The target is a bacterial response regulatory domain-containing protein.

Target sequence: MENTTTAKKILIIEDEVILLDLLTKKLSREGYEVKTAQNGKEGMLMMAKEVPDLVLTDIVMPEKNGFAVIAEMKQSELLKNVPIIIISNSGQPVDLDKARGLGVFDWLIKTEFDPQKVVEKVKQVLTRASQ

Starting minibinder sequence: QKSPTQREIVEAVRKILREYPYNEEFREMAPTVERILETSDSEKTLWKVLIFVLMEARKVRAERRAEAAQ

Computed backbone of the complex, before any changes:
Amino acid sequence: MENTTTAKKILIIEDEVILLDLLTKKLSREGYEVKTAQNGKEGMLMMAKEVPDLVLTDIVMPEKNGFAVIAEMKQSELLKNVPIIIISNSGQPVDLDKARGLGVFDWLIKTEFDPQKVVEKVKQVLTRASQ
Amino acid sequence: QKSPTQREIVEAVRKILREYPYNEEFREMAPTVERILETSDSEKTLWKVLIFVLMEARKVRAERRAEAAQ
Repeated sequence: MENTTTAKKILIIEDEVILLDLLTKKLSREGYEVKTAQNGKEGMLMMAKEVPDLVLTDIVMPEKNGFAVIAEMKQSELLKNVPIIIISNSGQPVDLDKARGLGVFDWLIKTEFDPQKVVEKVKQVLTRASQ
Repeated sequence: QKSPTQREIVEAVRKILREYPYNEEFREMAPTVERILETSDSEKTLWKVLIFVLMEARKVRAERRAEAAQ
């Protein structure tokens, strides 16, 4: 199936429902098809049903943390090339190093961005992925 | 004038503050937070307020769970 015939599909994995709702509304107004998951296990189940064009994931979550989600995506033939943006409460060096070790280089800190910055990062990453 | 996203953030902050009507810290911060919500036209400022209030609410919930477990 070719991505050029449909809106780009974004999966947001975040346990805070208020943030999920706000980011979903912001990205939907930009023309994206947005799906949400409140934990890593739910996120993996949703990706098994429909491969997203981009994943925004928190790291600290119940059930399955974001690093485990990323590791599973990288081991999946269907998901390994799906771009990932990490959204996190902190930019601790150990977490940044772990993300880089999994091949993820796009990172946003929740206290330092706003929803418009999330839109800008999504556009940047999706544009880069289409090269 | 506030954008749709800014209004949604304001509503979210107010909802959180209403969930903790008897918490001393939220009662003390509420007038200052409300002034920021009314006067700011910065999505970044409003989002920072939301994140701050959410983090405080999570601390209150965690403290209550720890006390109940003792």

All structures and binding effects described here are model predictions, and experiments might show otherwise.

The first variant carries K15F in helix 1 of the binder and ranks about the same as the starting design. The lysine has no steady contact with the target, and the phenylalanine only grazes target I18, while binder W47 loses its packing against target L22 and L23. The ring seems to reach too little hydrophobic surface to matter, and the starting design remains the current lead.

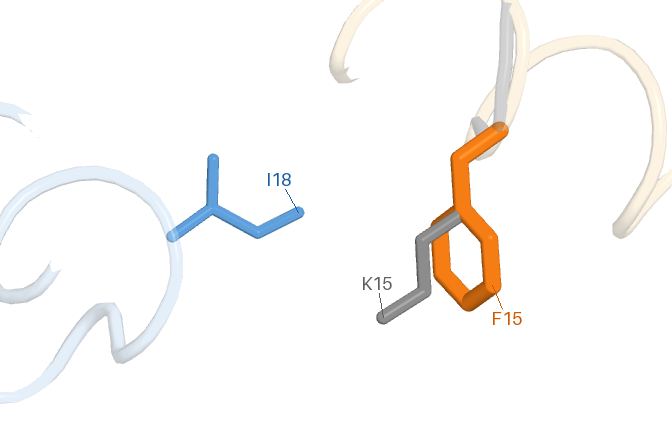
Binder replacement K15F near target I18, with the old side chain in gray, the new one in orange and target residues in blue. Here and below, any dashes link polar atoms that lie close in one sampled model; the description keeps to bonds found in a majority of the models.

With E43L/K44G/M55A, all in helix 3, the predicted effect is neutral. Binder E43 forms a salt bridge with target K26 and a hydrogen bond to the backbone of target Q116, but also lies near the like charge of target D114. Leucine gives up both the attraction and the repulsion, which may roughly cancel, while still packing on target D114 and P115. Binder G44 only brushes D114, and position 55 has no steady contact before or after. The lead is unchanged.

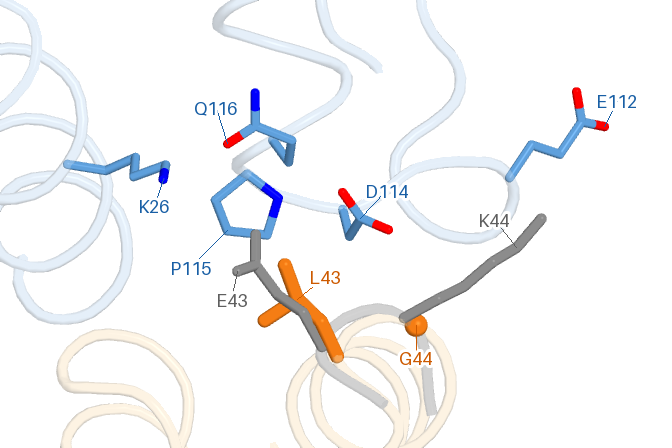
E43L and K44G with target K26, E112, D114, P115 and Q116.

E8K/L50M is expected to be a far weaker binder. In the current lead, E8 of helix 1 packs on target K25 and pairs with target R29, while L50 of helix 3 lightly touches target I18, L19 and L22. The variant has no reliable pose. A lysine facing positive target residues is a plausible cause, although the methionine may contribute.

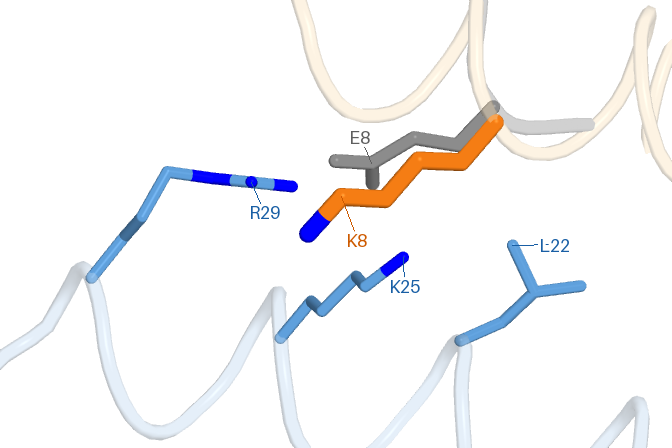
E8K near target L22, K25 and R29, with the variant laid onto the earlier design's pose.

The replacements E8A/I16F/K44I are predicted to destabilize the complex greatly. Alanine cannot keep the salt bridge to target R29, phenylalanine adds bulk where binder I16 rests on target I18, and isoleucine puts a nonpolar group beside target D114. The model cannot place this variant with confidence, and the loss cannot be assigned to any one change.

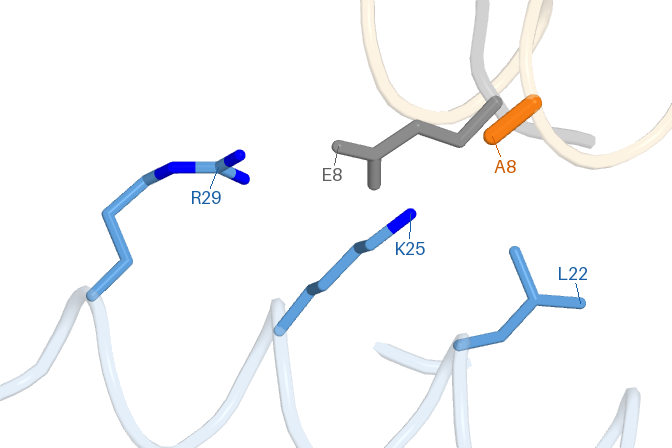
E8A with target L22, K25 and R29.

P4Q, near the start of helix 1, ranks better. The proline only skims target R29, whereas the longer glutamine packs against it, and neighboring binder T5 gains a hydrogen bond to target K26. A flexible polar side chain appears to suit this exposed, basic patch, and removing proline may also let the helix settle differently. This variant becomes the current lead.

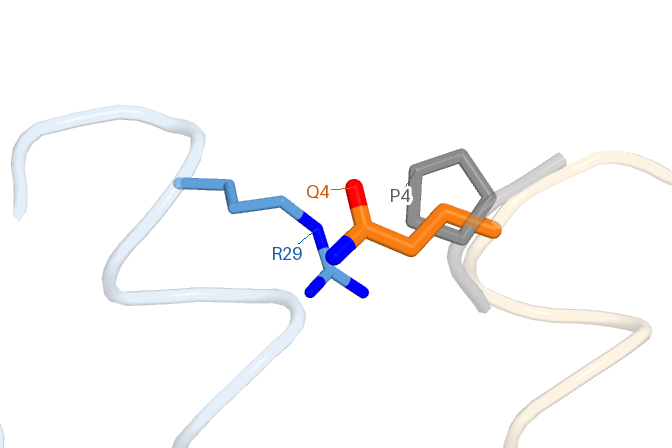
P4Q beside target R29.

For T5Q/L50K, the predicted effect is strongly negative. Binder T5 hydrogen-bonds to target K26 and R29 and packs on K26 and P115, a fit that the longer glutamine may not reproduce. Lysine at position 50 meanwhile brings a charge toward hydrophobic target I18, L19 and L22. Either could explain why no dependable pose emerges.

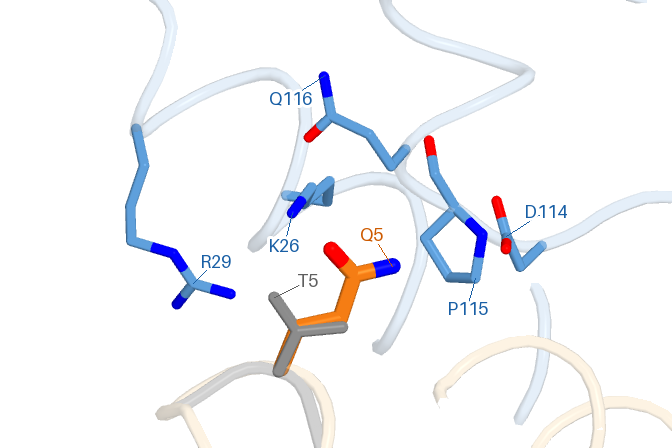
T5Q near target K26, R29, D114, P115 and Q116, with the variant superposed on the earlier design's pose.

Q4G/T5E/L54I ranks far worse than the current lead. Glycine loses the packing on target R29. Binder E5 forms salt bridges with target K26 and R29 but lacks threonine's contact with target P115, and binder E43 no longer pairs with K26. In helix 3, I54 keeps target E16 and L19 but loses I18. The new salt bridges apparently do not make up for the rest, perhaps because E5 draws K26 away from its former partner.

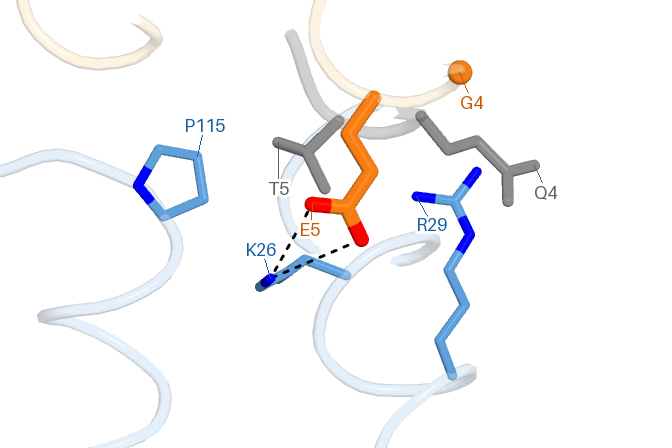
T5E and Q4G with target K26, R29 and P115.

The single replacement L54H is expected to make a much weaker binder. The leucine packs against target E16, I18 and L19, and with histidine there is no trustworthy pose. Since nothing else changes, the loss belongs to position 54. A flat, polar ring is probably a poor substitute for an aliphatic side chain on this largely hydrophobic surface.

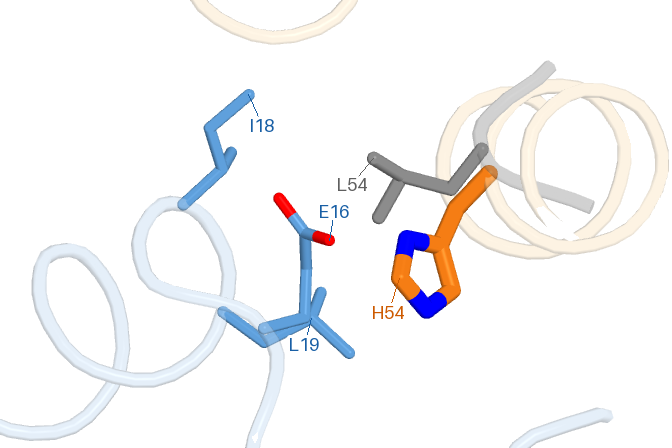
L54H with target E16, I18 and L19.

R58Y, further along helix 3, ranks worse. The arginine forms salt bridges with D15 and E16 in an acidic loop of the target. Tyrosine hydrogen-bonds to E16 and packs on it, but offers no charge and loses D15, and binder W47 also loses contact with target L23. The loop seems to prefer a positive partner to a neutral donor, so R58 stays.

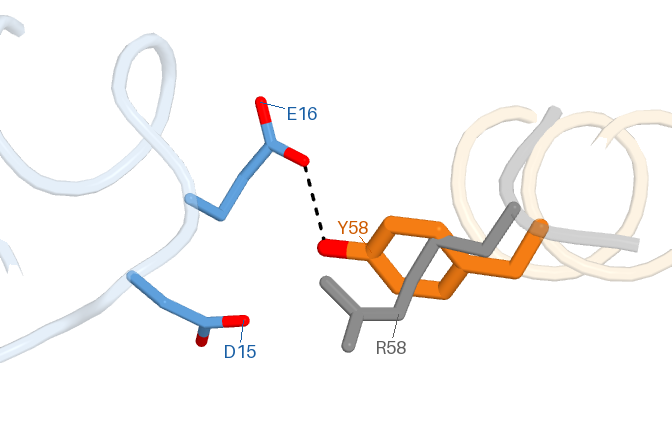
R58Y beside target D15 and E16.

A large destabilization is predicted for E8G/A12R/R61E. Glycine removes the salt bridge to target R29 and tends to weaken helices. Binder A12, which just reaches target I18 and L22, becomes large and charged, and binder R61, a partner of target E16, takes on the same charge as that residue. The pose is uncertain, and any of these changes could be responsible.

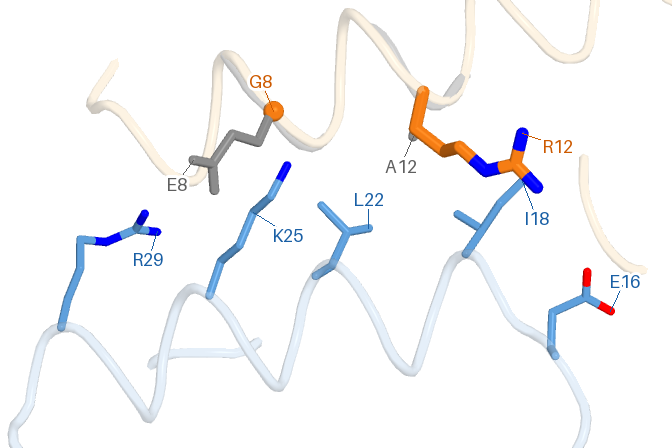
A12R and E8G near target E16, I18, L22, K25 and R29, with the variant laid onto the earlier design's pose.

The variant T5E/W47L ranks far worse. Binder W47, in helix 3, packs on target L19, L22, L23, F113, D114 and P115 and hydrogen-bonds to the backbone of target K110 and F113. Leucine can neither fill that space nor donate a side-chain hydrogen bond, and no reliable pose is found. Losing the tryptophan is a likely cause, but T5E has already appeared in another poorly ranked variant.

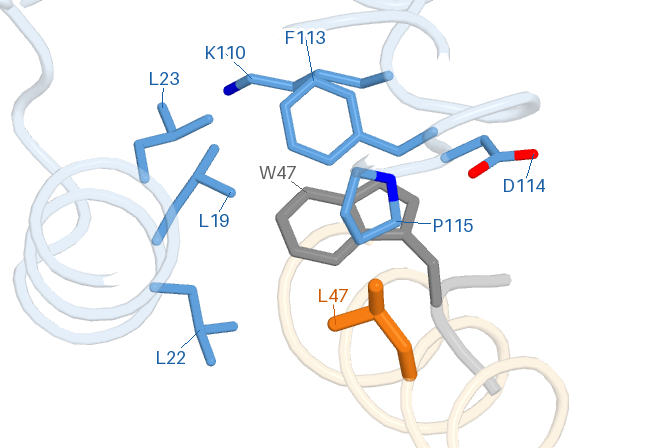
W47L with target L19, L22, L23, K110, F113, D114 and P115.

I9V/L54E/R61Y has a strongly negative predicted effect. Valine shortens a side chain that packs on target L22 and P115. Glutamate at position 54 sets a negative charge by target E16, I18 and L19, and tyrosine at position 61 cannot form a salt bridge with E16. The binder's placement is unresolved, so the changes cannot be weighed separately, though the result agrees with a need for nonpolar packing at position 54.

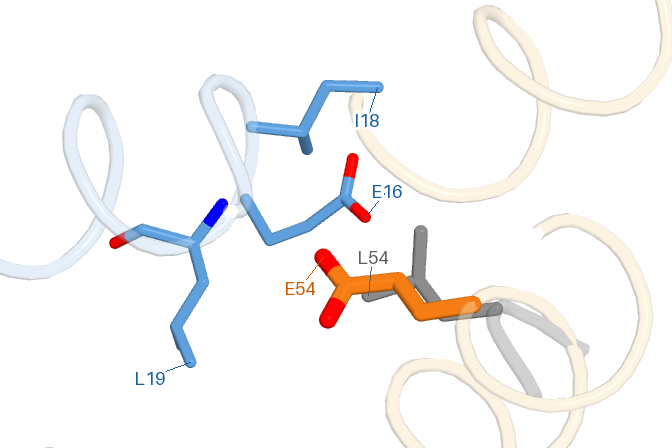
L54E with target E16, I18 and L19.

K44A/M55E, both in helix 3, is predicted to stabilize the complex. Binder K44 makes only glancing contact with target E112 and D114, whereas with alanine the binder's backbone hydrogen-bonds to D114. Position 55 goes from no steady contact to a faint one with target N89. A small, helix-favoring residue may allow a closer approach to the target loop, although the earlier variant with glycine at position 44 showed no gain and neither replacement is tested alone. Both enter the current lead.

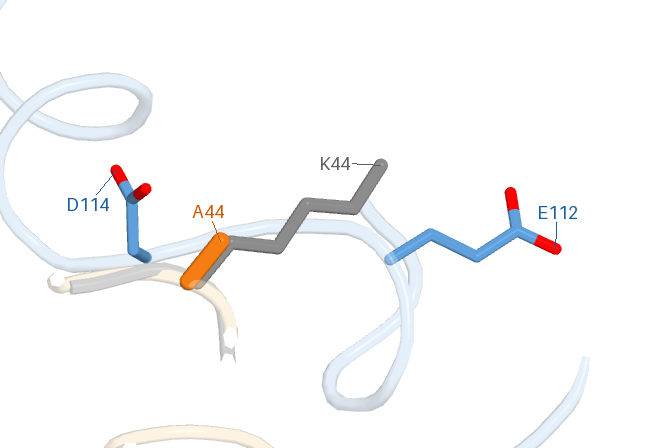
K44A beside target E112 and D114.

E8A/E43P/R61K is expected to bind far more weakly. It removes the binder's salt bridges to target R29 and K26, and proline also takes away a backbone hydrogen-bond donor in helix 3. Lysine at position 61 at least retains the charge that pairs with target E16. With no credible pose, the individual effects remain unknown.

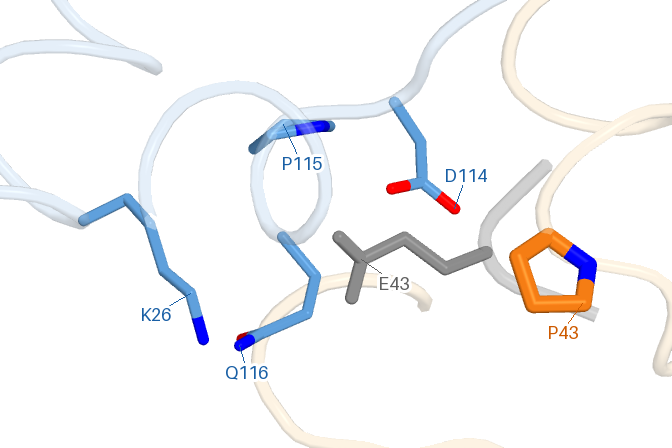
E43P with target K26, D114, P115 and Q116.

With T5I/R58Q, the design ranks far worse. Isoleucine still packs on target K26 but loses the hydrogen bond to target R29 and the contact with P115. Glutamine keeps only a hydrogen bond to target E16, where binder R58 in the current lead pairs with target E14, D15 and E16. Polar interactions are lost on both helices, and the change at position 58 echoes the cost of neutralizing it with tyrosine.

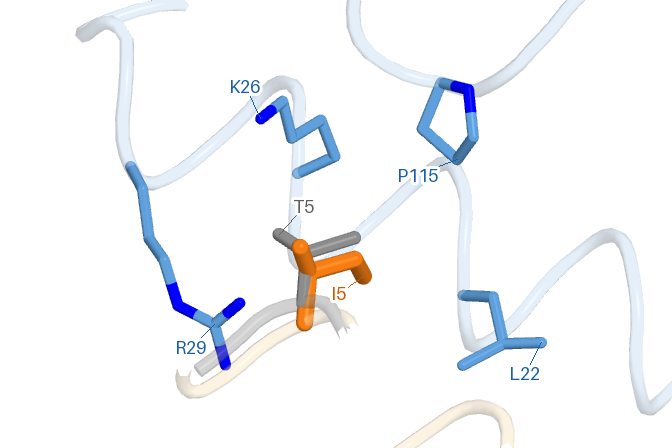
T5I with target L22, K26, R29 and P115.

The predicted effect of E8A/K48Q/L54S is also strongly negative. The salt bridge to target R29 is again removed, and serine is small and polar where binder L54 covers target E16 and L19. Binder K48 only grazes target T111, which makes it the least likely cause, but the variant has no dependable pose against which to check this.

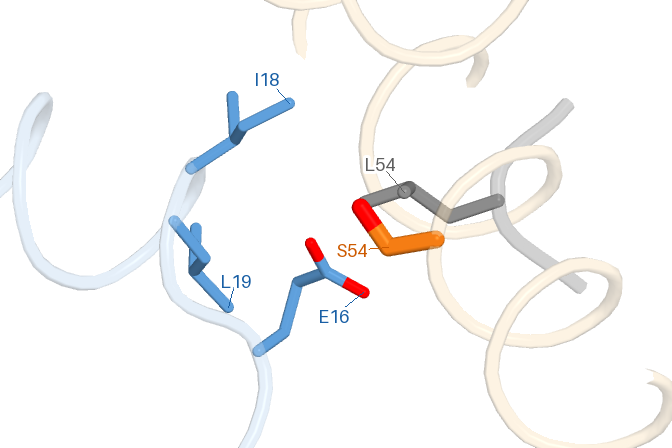
L54S with target E16, I18 and L19.

E43R on its own is predicted to destabilize the complex severely. Arginine turns the repulsion from target D114 into a salt bridge, but gives up the pairing with target K26, the hydrogen bond to the Q116 backbone and the packing on P115. Binder T5, E8 and I9 also lose packing on target K26, K25 and P115, respectively. Since leucine was tolerated here in an earlier variant, the lost polar bonds alone seem an insufficient explanation. More likely, a long positive side chain near K26 disturbs the seating of helix 1.

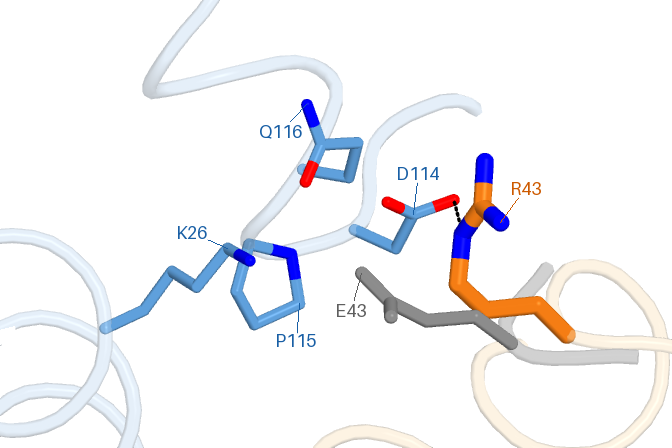
E43R with target K26, D114, P115 and Q116.

E25R/M29I/L50I is expected to be a stronger binder. Binder positions 25 and 29 lie in helix 2 and have no steady target contact before or after. Binder I50 lightly touches target I18 and L22, no longer reaching L19, and binder I9 loses its packing on target P115. These contacts do not explain the gain, which might arise within the binder's own fold. All three replacements are carried forward.

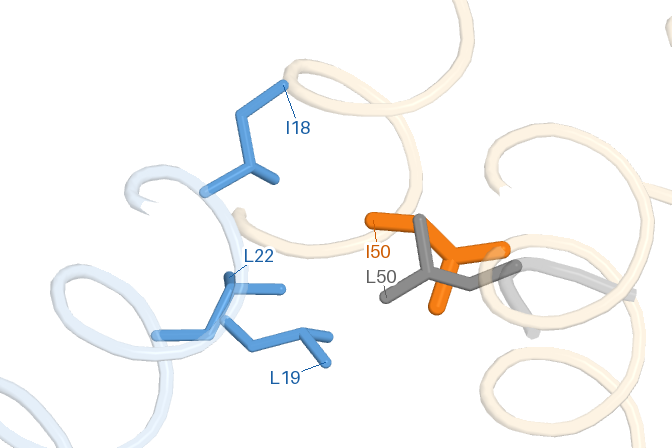
L50I with target I18, L19 and L22.

That variant is the best design overall. It combines P4Q, E25R, M29I, K44A, L50I and M55E, ranks far better than the starting design and has a confidently predicted interface.

Final sequence: QKSQTQREIVEAVRKILREYPYNERFREIAPTVERILETSDSEATLWKVIIFVLEEARKVRAERRAEAAQ

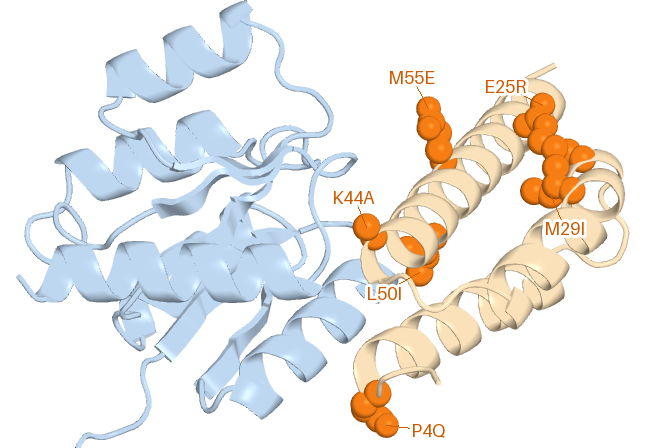
The final complex, with the target in pale blue, the binder in pale orange and the side chains that differ from the start as orange spheres.

For this target, the predictions favor a hydrophobic center flanked by complementary charges, presented by binder helices 1 and 3. Binder W47 supplies a large aromatic hydrogen-bond donor between target L19, L22 and L23 and the loop from K110 to P115. Around it, binder I9, I16, I51 and L54 provide aliphatic packing on target I18, L19 and L22. Leucine is favored at position 54, where histidine alone is very costly, and the best design keeps position 50 aliphatic.

The basic target patch of K25, K26 and R29 is best met by glutamine at binder position 4, a small hydroxyl-bearing threonine at 5 and glutamates at 8 and 43. Every variant that alters position 5 or 8 ranks far worse, though always with other replacements present. The acidic target loop at D15 and E16 favors arginine at binder position 58, probably supported by R61, and alanine at position 44 is compatible with a backbone hydrogen bond to target D114.

The predictions argue against polar residues in the hydrophobic center, a smaller residue in place of W47, a neutral residue at position 58 and positive charge facing the basic patch. They also warn against adding a salt bridge at the expense of the contacts already around it.